# Substitutions in a nanobody against an alphaproteobacterial monooxygenase

The target is a monooxygenase from Alphaproteobacteria.

Target sequence (possibly a single domain): MPRDRLEGLFRAAVPEYARVPGLIRKYFTIGDDNRAGGIYLWSSRAAAEAWYNDAWKAGVAKRWGAPANVSYFAVPALVDGQTPDFPAAK

Starting nanobody (numbered sequentially, not by an antibody scheme): QVQLQESGGGLVQPGGSLRLSCAASGSAFSRNLVGWYRQVPGKERELVATINIVGETDFADSARGRFTISRGNAKNTVYLQMNNLKPEDTAVYYCWSISFPSGGDETWGQGTQVTVSS

The predicted pose of the binder on its target:
């Protein structure tokens, strides 16, 4: 998928994540190799595990031809810097 | 799982209008990004229009200003209104949706032919 199209789909998807239970924040990511991904901040491990359920994992595997790779990290601290607002487009 | 059925294709004169409909069975569209692709024989499918859960729309440059996309009221239906049609719009039009709770699972309709010819 062309990168510009992926970016458009990500922007269109933003409102769909607003109501995910326990989701605090999501960064939609594109790696230097153009691989799509996400970085999610959850209120609890249980909320994250409810999202990364069997249907979600099956859909990821079907779309990408490989199992989802989910890694968990504790986040004991967070800071919001004073840099201006997140850009709407690249 | 969601199954999609298109309708409303057909033959129309240049400058004419046509409205395509897509009905979903199974899961509701209200949790999916939904849209339309089209395909000319020998070419890849190209995105035409999308509508998201809050009603925000986006269009390919070739469709912007001529096509509109909308949802049915309380339904699993999406419409593509195509105005000022041109011979270049001749293609098979596919309804499409993607489910983010299902890890980006895509669903495609079987397609409906749109032919613009005098």
């Amino acid at each position: 998928m062309p990168r510009d199209r992926l970016e458009g789909l990500f922007r269109a998807a933003v409102p769909e994540y607003a109501r995910v239970p326990g989701l605090i924040r999501k960064y939609f990511t594109i790696g230097d190799d153009n691989r799509a991904g996400g970085i999610y901040l959850w209120s609890s491990r249980a909320a994250a595990e409810a999202w990364y359920n069997d249907a979600w994992k099956a859909g990821v595997a079907k779309r990408w031809g490989a199992p989802a790779n989910v890694s968990y990290f504790a986040v004991p601290a967070l800071v919001d810097g004073q840099t201006p607002d997140f850009p709407a487009a690249k | 799982q969601v199954q999609l059925q298109e309708s409303g294709g057909g033959l129309v004169q240049p400058g004419g209008s046509l409205r395509l409909s897509c009905a979903a069975s199974g899961s509701a569209f209200s949790r999916n990004l939904v849209g339309w692709y089209r395909q000319v024989p020998g070419k890849e499918r190209e995105l035409v229009a999308t509508i998201n859960i809050v009603g925000e729309t986006d269009f390919a440059d070739s469709a912007r200003g001529r096509f509109t996309i909308s949802r049915g009221n309380a339904k699993n239906t999406v419409y593509l209104q195509m105005n000022n049609l041109k011979p270049e719009d001749t293609a098979v039009y596919y309804c499409w949706s993607i489910s983010f709770p299902s890890g980006g699972d895509e669903t495609w309709g079987q397609g409906t032919q749109v032919t613009v010819s005098s």

Nothing was tested at the bench, and all structures and effects on binding are computed predictions.

## Design 1: V54->D, F100->W, P101->A

Combining V54->D in the binder's CDR2 with F100->W and P101->A in CDR3 is expected to enhance affinity over the starting nanobody. D54 still rests against target P15 and adds a salt bridge to target R19. The larger ring of W100 keeps phenylalanine's contacts with target A13, E16 and Y17 and extends to L9 and F10, while A101 meets target W51 as proline did. Elsewhere, binder I53 gains contact with target R19 and binder W96 with target L9, but binder L33 loses a backbone hydrogen bond to target E16.

Wider hydrophobic coverage and the new charge pair could both help, though their effects cannot be separated here. This design becomes the incumbent, the base for further substitutions.

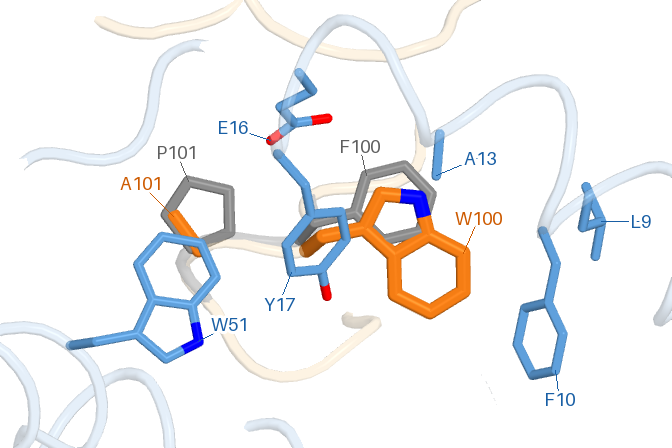
F100->W and P101->A near target L9, F10, A13, E16, Y17 and W51, with old side chains gray, new ones orange and target residues blue. In every panel, a dashed line is a polar contact in that particular model; the text goes by what most predictions agree on, which may be fewer bonds.

## Design 2: A101->V, G103->Y, E106->F

The CDR3 substitutions A101->V, G103->Y and E106->F are predicted to be strongly deleterious. No reliable binding mode emerges, so the new contacts are unknown. In the incumbent, A101 touches target W51, G103 grazes target W56, G59, V60, R63 and W64, and E106 forms a salt bridge with target R63. Phenylalanine cannot supply that charge pair, and the other two substitutions may crowd the loop against the target. None is kept.

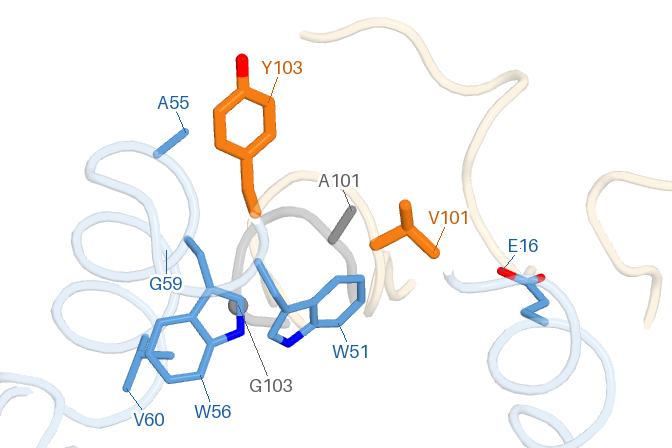
G103->Y and A101->V with target E16, W51, A55, W56, G59 and V60.

## Design 3: W100->F, G103->E

Pairing the reversion W100->F with G103->E is expected to reduce affinity sharply. The binder can no longer be placed with confidence. The smaller ring may give up W100's reach to target L9 and F10, but the starting nanobody formed a modelled interface with F100. Suspicion therefore falls more on E103, which adds bulk and charge where glycine skims a target helix. The incumbent stands.

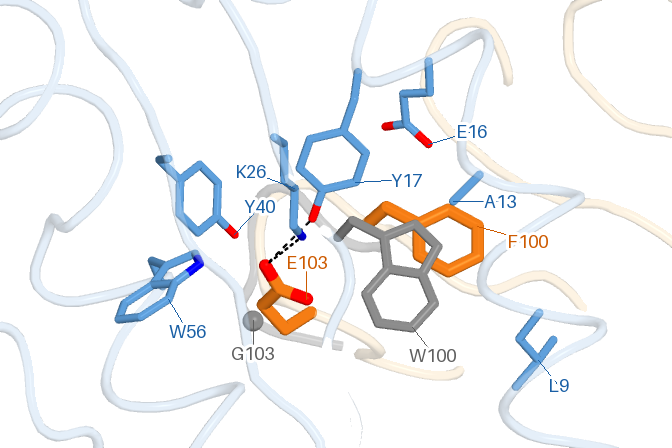
W100->F and G103->E with target residues including L9, A13, E16, Y17 and W56.

## Design 4: L33->V

L33->V in CDR1 is predicted to be neutral. Valine lies against target A12 just as leucine does, suggesting that the shorter aliphatic side chain is enough to cover this small residue. Binder A101 picks up a backbone hydrogen bond to target E16 without evident benefit. L33 is retained.

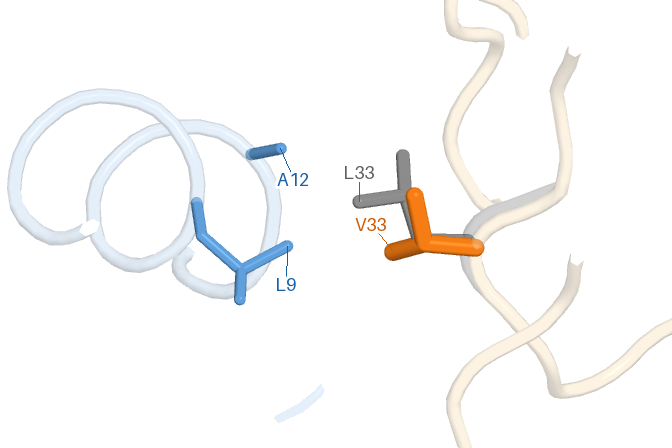
L33->V beside target L9 and A12.

## Design 5: V34->A, S102->R

Together, V34->A in CDR1 and S102->R in CDR3 are predicted to be beneficial. Binder position 34 has no stable target contact before or after, and R102, like serine, only brushes target A55, W56, G59 and V60.

The differences lie elsewhere. Binder L33 recovers its backbone hydrogen bond to target E16, framework L47 meets target R5, and binder N52 settles against target A12, while binder W100 loses contact with target F10 and E16. A small shift in how the nanobody sits could account for the gain, but neither substitution can be credited alone. Both enter the incumbent.

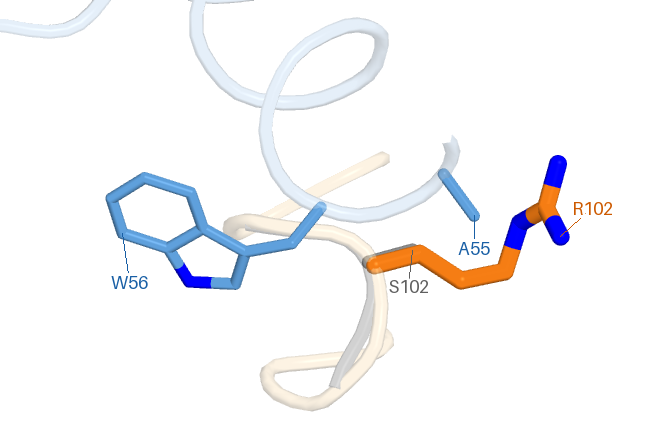
S102->R near target A55 and W56.

## Design 6: A101->V, G103->R

With A101->V and G103->R, the design is expected to have greatly reduced affinity. Its complex is too uncertain to interpret. A branched side chain replaces the alanine next to target W51, and a long, charged one replaces the glycine facing target W56, G59, V60 and R63. Either could obstruct the close approach of CDR3, and both are discarded.

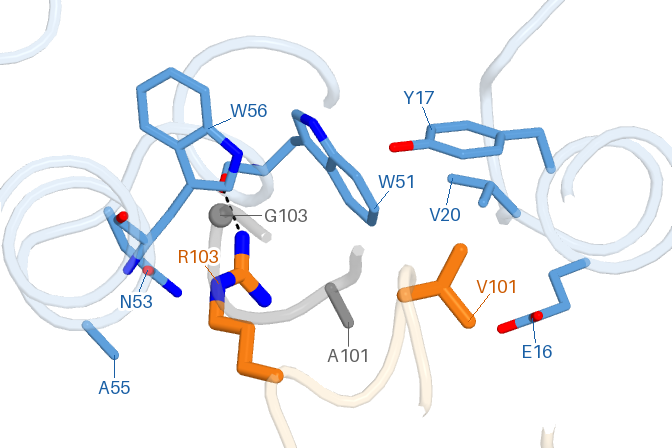
A101->V and G103->R with target residues including E16, Y17, W51, A55 and W56.

## Design 7: L33->V

Repeated on the incumbent that now carries A34 and R102, L33->V is expected to leave affinity essentially unchanged. V33 preserves the contact with target A12 but loses the backbone hydrogen bond to target E16, while binder W100 regains contact with that glutamate. These changes may offset each other, or both may be minor. Leucine stays.

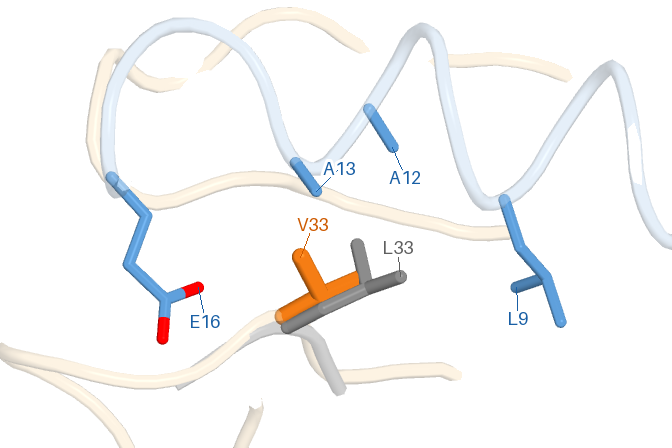
L33->V with target L9, A12, A13 and E16.

## Design 8: D54->L

The CDR2 substitution D54->L is predicted to be neutral. Leucine maintains the contact with target P15 but gives up the salt bridge to target R19. That charge pair thus appears dispensable, perhaps because nonpolar contact with the proline ring compensates, or because the cost of desolvating the charges cancels much of their attraction. The incumbent keeps D54.

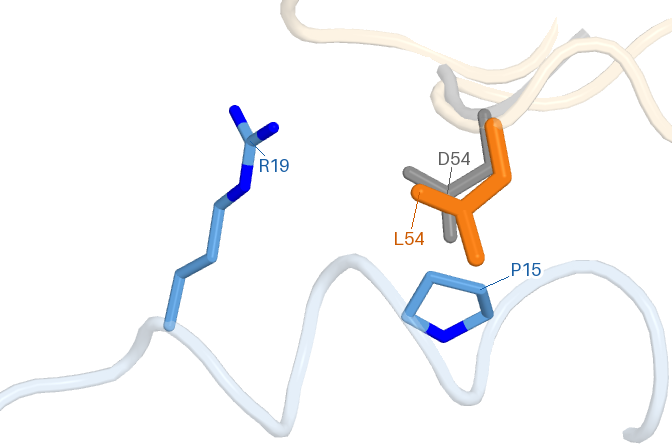
D54->L beside target P15 and R19.

## Design 9: I98->W, A101->P

I98->W and the reversion A101->P, both in CDR3, are expected to reduce affinity. Whereas I98 hardly reaches target R63, W98 lies against target M1, L9, R63 and W64, and P101 keeps the contact with target W51. Binder W100 also gains packing against target L9 and F10, and binder E106 a salt bridge to target R5.

In exchange, the binder loses the hydrogen bonds from L33 to target E16 and from N52 to the backbone of target A12, along with the contact between L47 and target R5. Tryptophan's bulk or proline's rigidity may displace the nanobody from interactions worth more than those it gains. Neither substitution is carried forward.

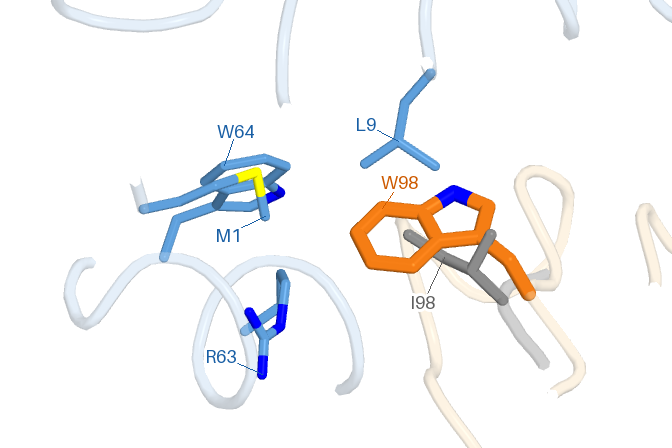
I98->W among target M1, L9, R63 and W64.

## Design 10: N52->M, I98->Y, G104->Q

The combination of N52->M in CDR2 with I98->Y and G104->Q in CDR3 is predicted to be highly deleterious. It yields no trustworthy complex. Methionine lacks the amide that lets N52 hydrogen-bond to the backbone of target A12. Tyrosine adds bulk near target R63, and glutamine may restrict the backbone through which G104 bonds to that same arginine. Any of these could contribute, and the incumbent is unchanged.

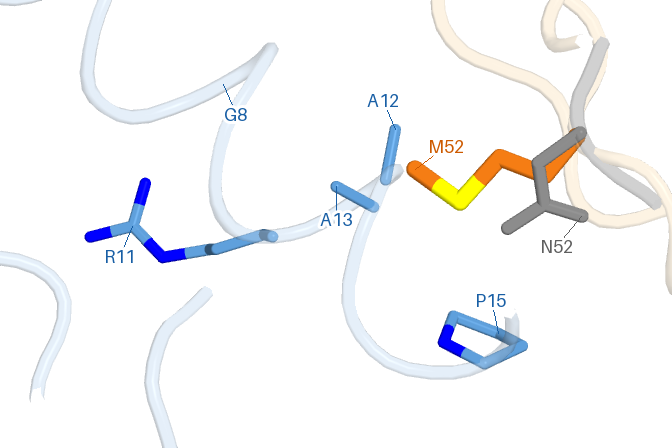
N52->M, overlaid on the incumbent's pose, with target G8, R11, A12, A13 and P15.

## Design 11: L33->H, W96->I, R102->I

Introducing L33->H in CDR1 with W96->I and R102->I in CDR3 is expected to reduce affinity severely. The binder's position on the target is left unresolved. Histidine puts a polar ring where leucine and valine both suit target A12. Binder W96 and R102 make only glancing contacts, with target L9 and the helix around target W56 respectively, so any harm from replacing them may arise through loop shape. All three substitutions are dropped.

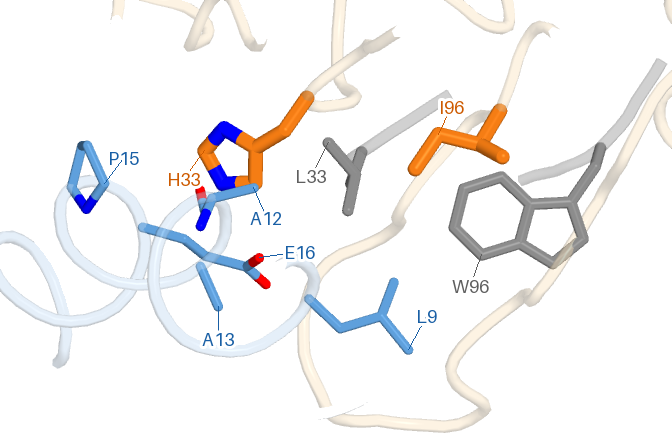
L33->H and W96->I with target L9, A12, A13, P15 and E16.

## Design 12: G103->R

On its own, G103->R is predicted to be strongly deleterious. No convincing bound arrangement remains, although the glycine only skims target W56, G59, V60 and R63. There may be no room for a large side chain, or the loop may need backbone angles that favor glycine. This substitution is sufficient to account for design 6, and a similar constraint would fit designs 2 and 3. G103 is retained.

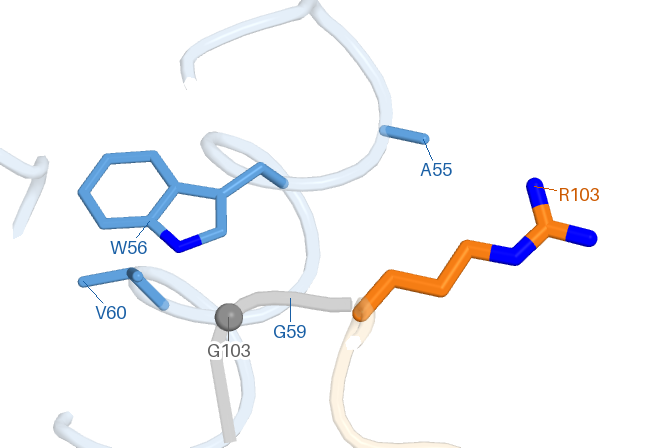
G103->R near target A55, W56, G59 and V60.

## Design 13: A28->I

A28->I in CDR1 is expected to enhance affinity. Neither alanine nor isoleucine makes a lasting contact with the target, so the contacts do not explain the gain. An indirect effect on CDR1 conformation is possible. I28 joins the incumbent.

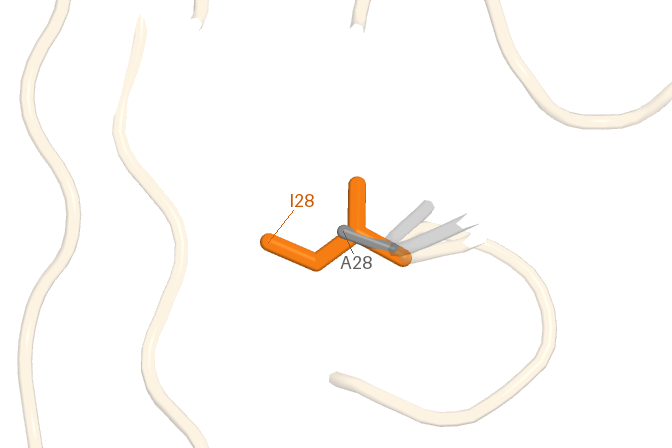
A28->I, with no target residue close enough to be drawn.

## Design 14: G104->D

In CDR3, G104->D is predicted to be deleterious. Aspartate preserves the backbone hydrogen bond to target R63 and adds packing against it, so no lost contact explains the result. Despite the opposite charges, no salt bridge appears. Reduced backbone freedom, or repulsion from the binder's neighboring D105 and E106, may outweigh the added contact. Glycine stays.

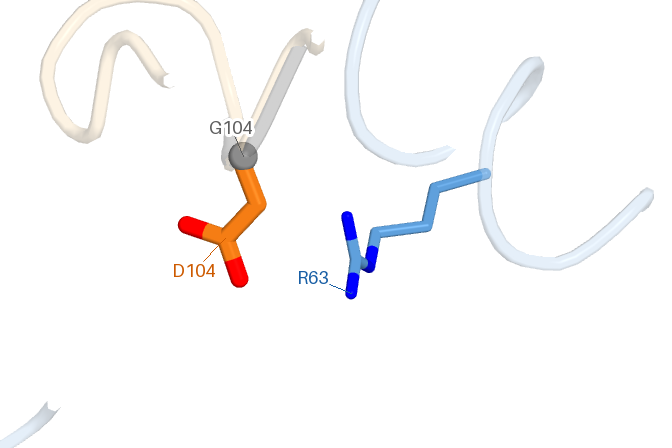
G104->D beside target R63.

## Design 15: N32->Y, G104->Y

N32->Y in CDR1 together with G104->Y is expected to reduce affinity by a wide margin. The new side chains cannot be located reliably relative to the target. In the incumbent, N32 lightly touches target E16 and the G104 backbone bonds to target R63. Given design 14, losing the glycine plausibly contributes, though crowding by Y32 cannot be excluded. Neither substitution is adopted.

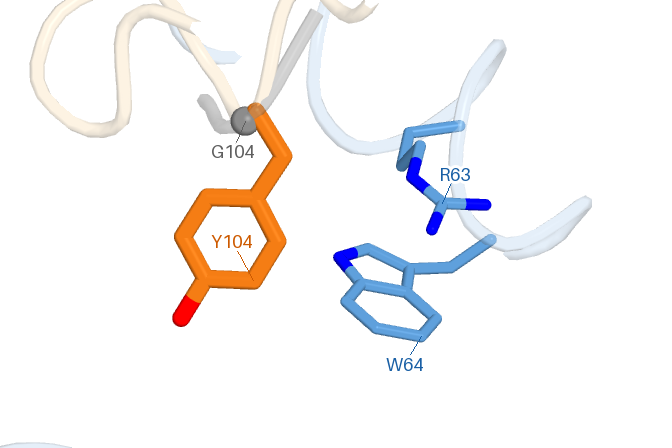
G104->Y with target R63 and W64.

## Design 16: D54->E

D54->E is predicted to be neutral. Glutamate reproduces both the contact with target P15 and the salt bridge to target R19, so the extra methylene seems to be accommodated without adding anything. D54 remains in place.

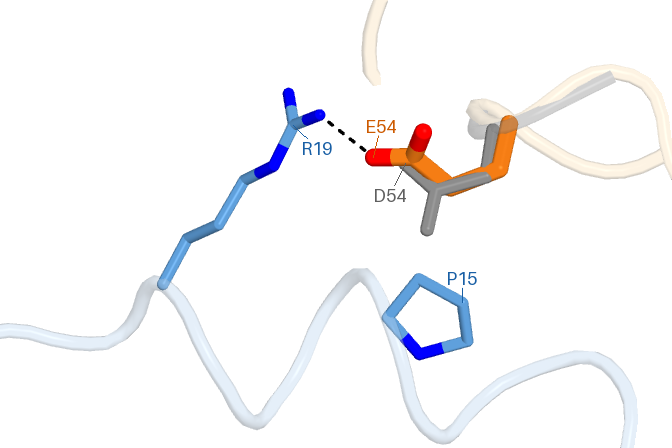
D54->E beside target P15 and R19.

## Accumulated substitutions: A28->I, V34->A, V54->D, F100->W, P101->A, S102->R

The best design overall is design 13, which also carries the substitutions from designs 1 and 5. Together they are expected to enhance affinity greatly over the starting nanobody, although confidence in the modelled interface is only moderate.

Final sequence: QVQLQESGGGLVQPGGSLRLSCAASGSIFSRNLAGWYRQVPGKERELVATINIDGETDFADSARGRFTISRGNAKNTVYLQMNNLKPEDTAVYYCWSISWARGGDETWGQGTQVTVSS

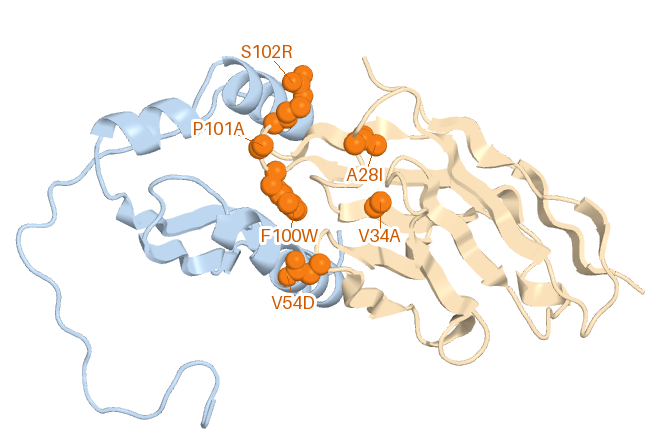
The whole final complex, with the target pale blue, the binder pale orange and side chains that differ from the start as orange spheres.

Along the target helix spanning A12 to R19, the predictions favor nonpolar packing supported by hydrogen bonds. The binder supplies leucine or valine at 33 against target A12, the N52 amide at that alanine's backbone, and I53 across target P15, E16 and R19. An aromatic residue at binder position 100 covers target A13 and Y17, while binder A101 meets target W51. Binder position 54 is permissive, with aspartate, glutamate and leucine faring alike.

At target K62 and R63, the favored designs use the binder's acidic D105 and E106 for salt bridges and keep glycine at 103 and 104. Isoleucine at binder position 28 is favored for reasons that remain unclear, whereas binder A34, W100, A101 and R102 are supported only in combination with other substitutions.

The predictions argue most clearly against replacing either glycine, especially G103, however little contact it makes. More tentatively, they disfavor large aromatics at binder position 98 and the loss of the N52 hydrogen bond. Added contact alone is no guarantee of higher predicted affinity for this target.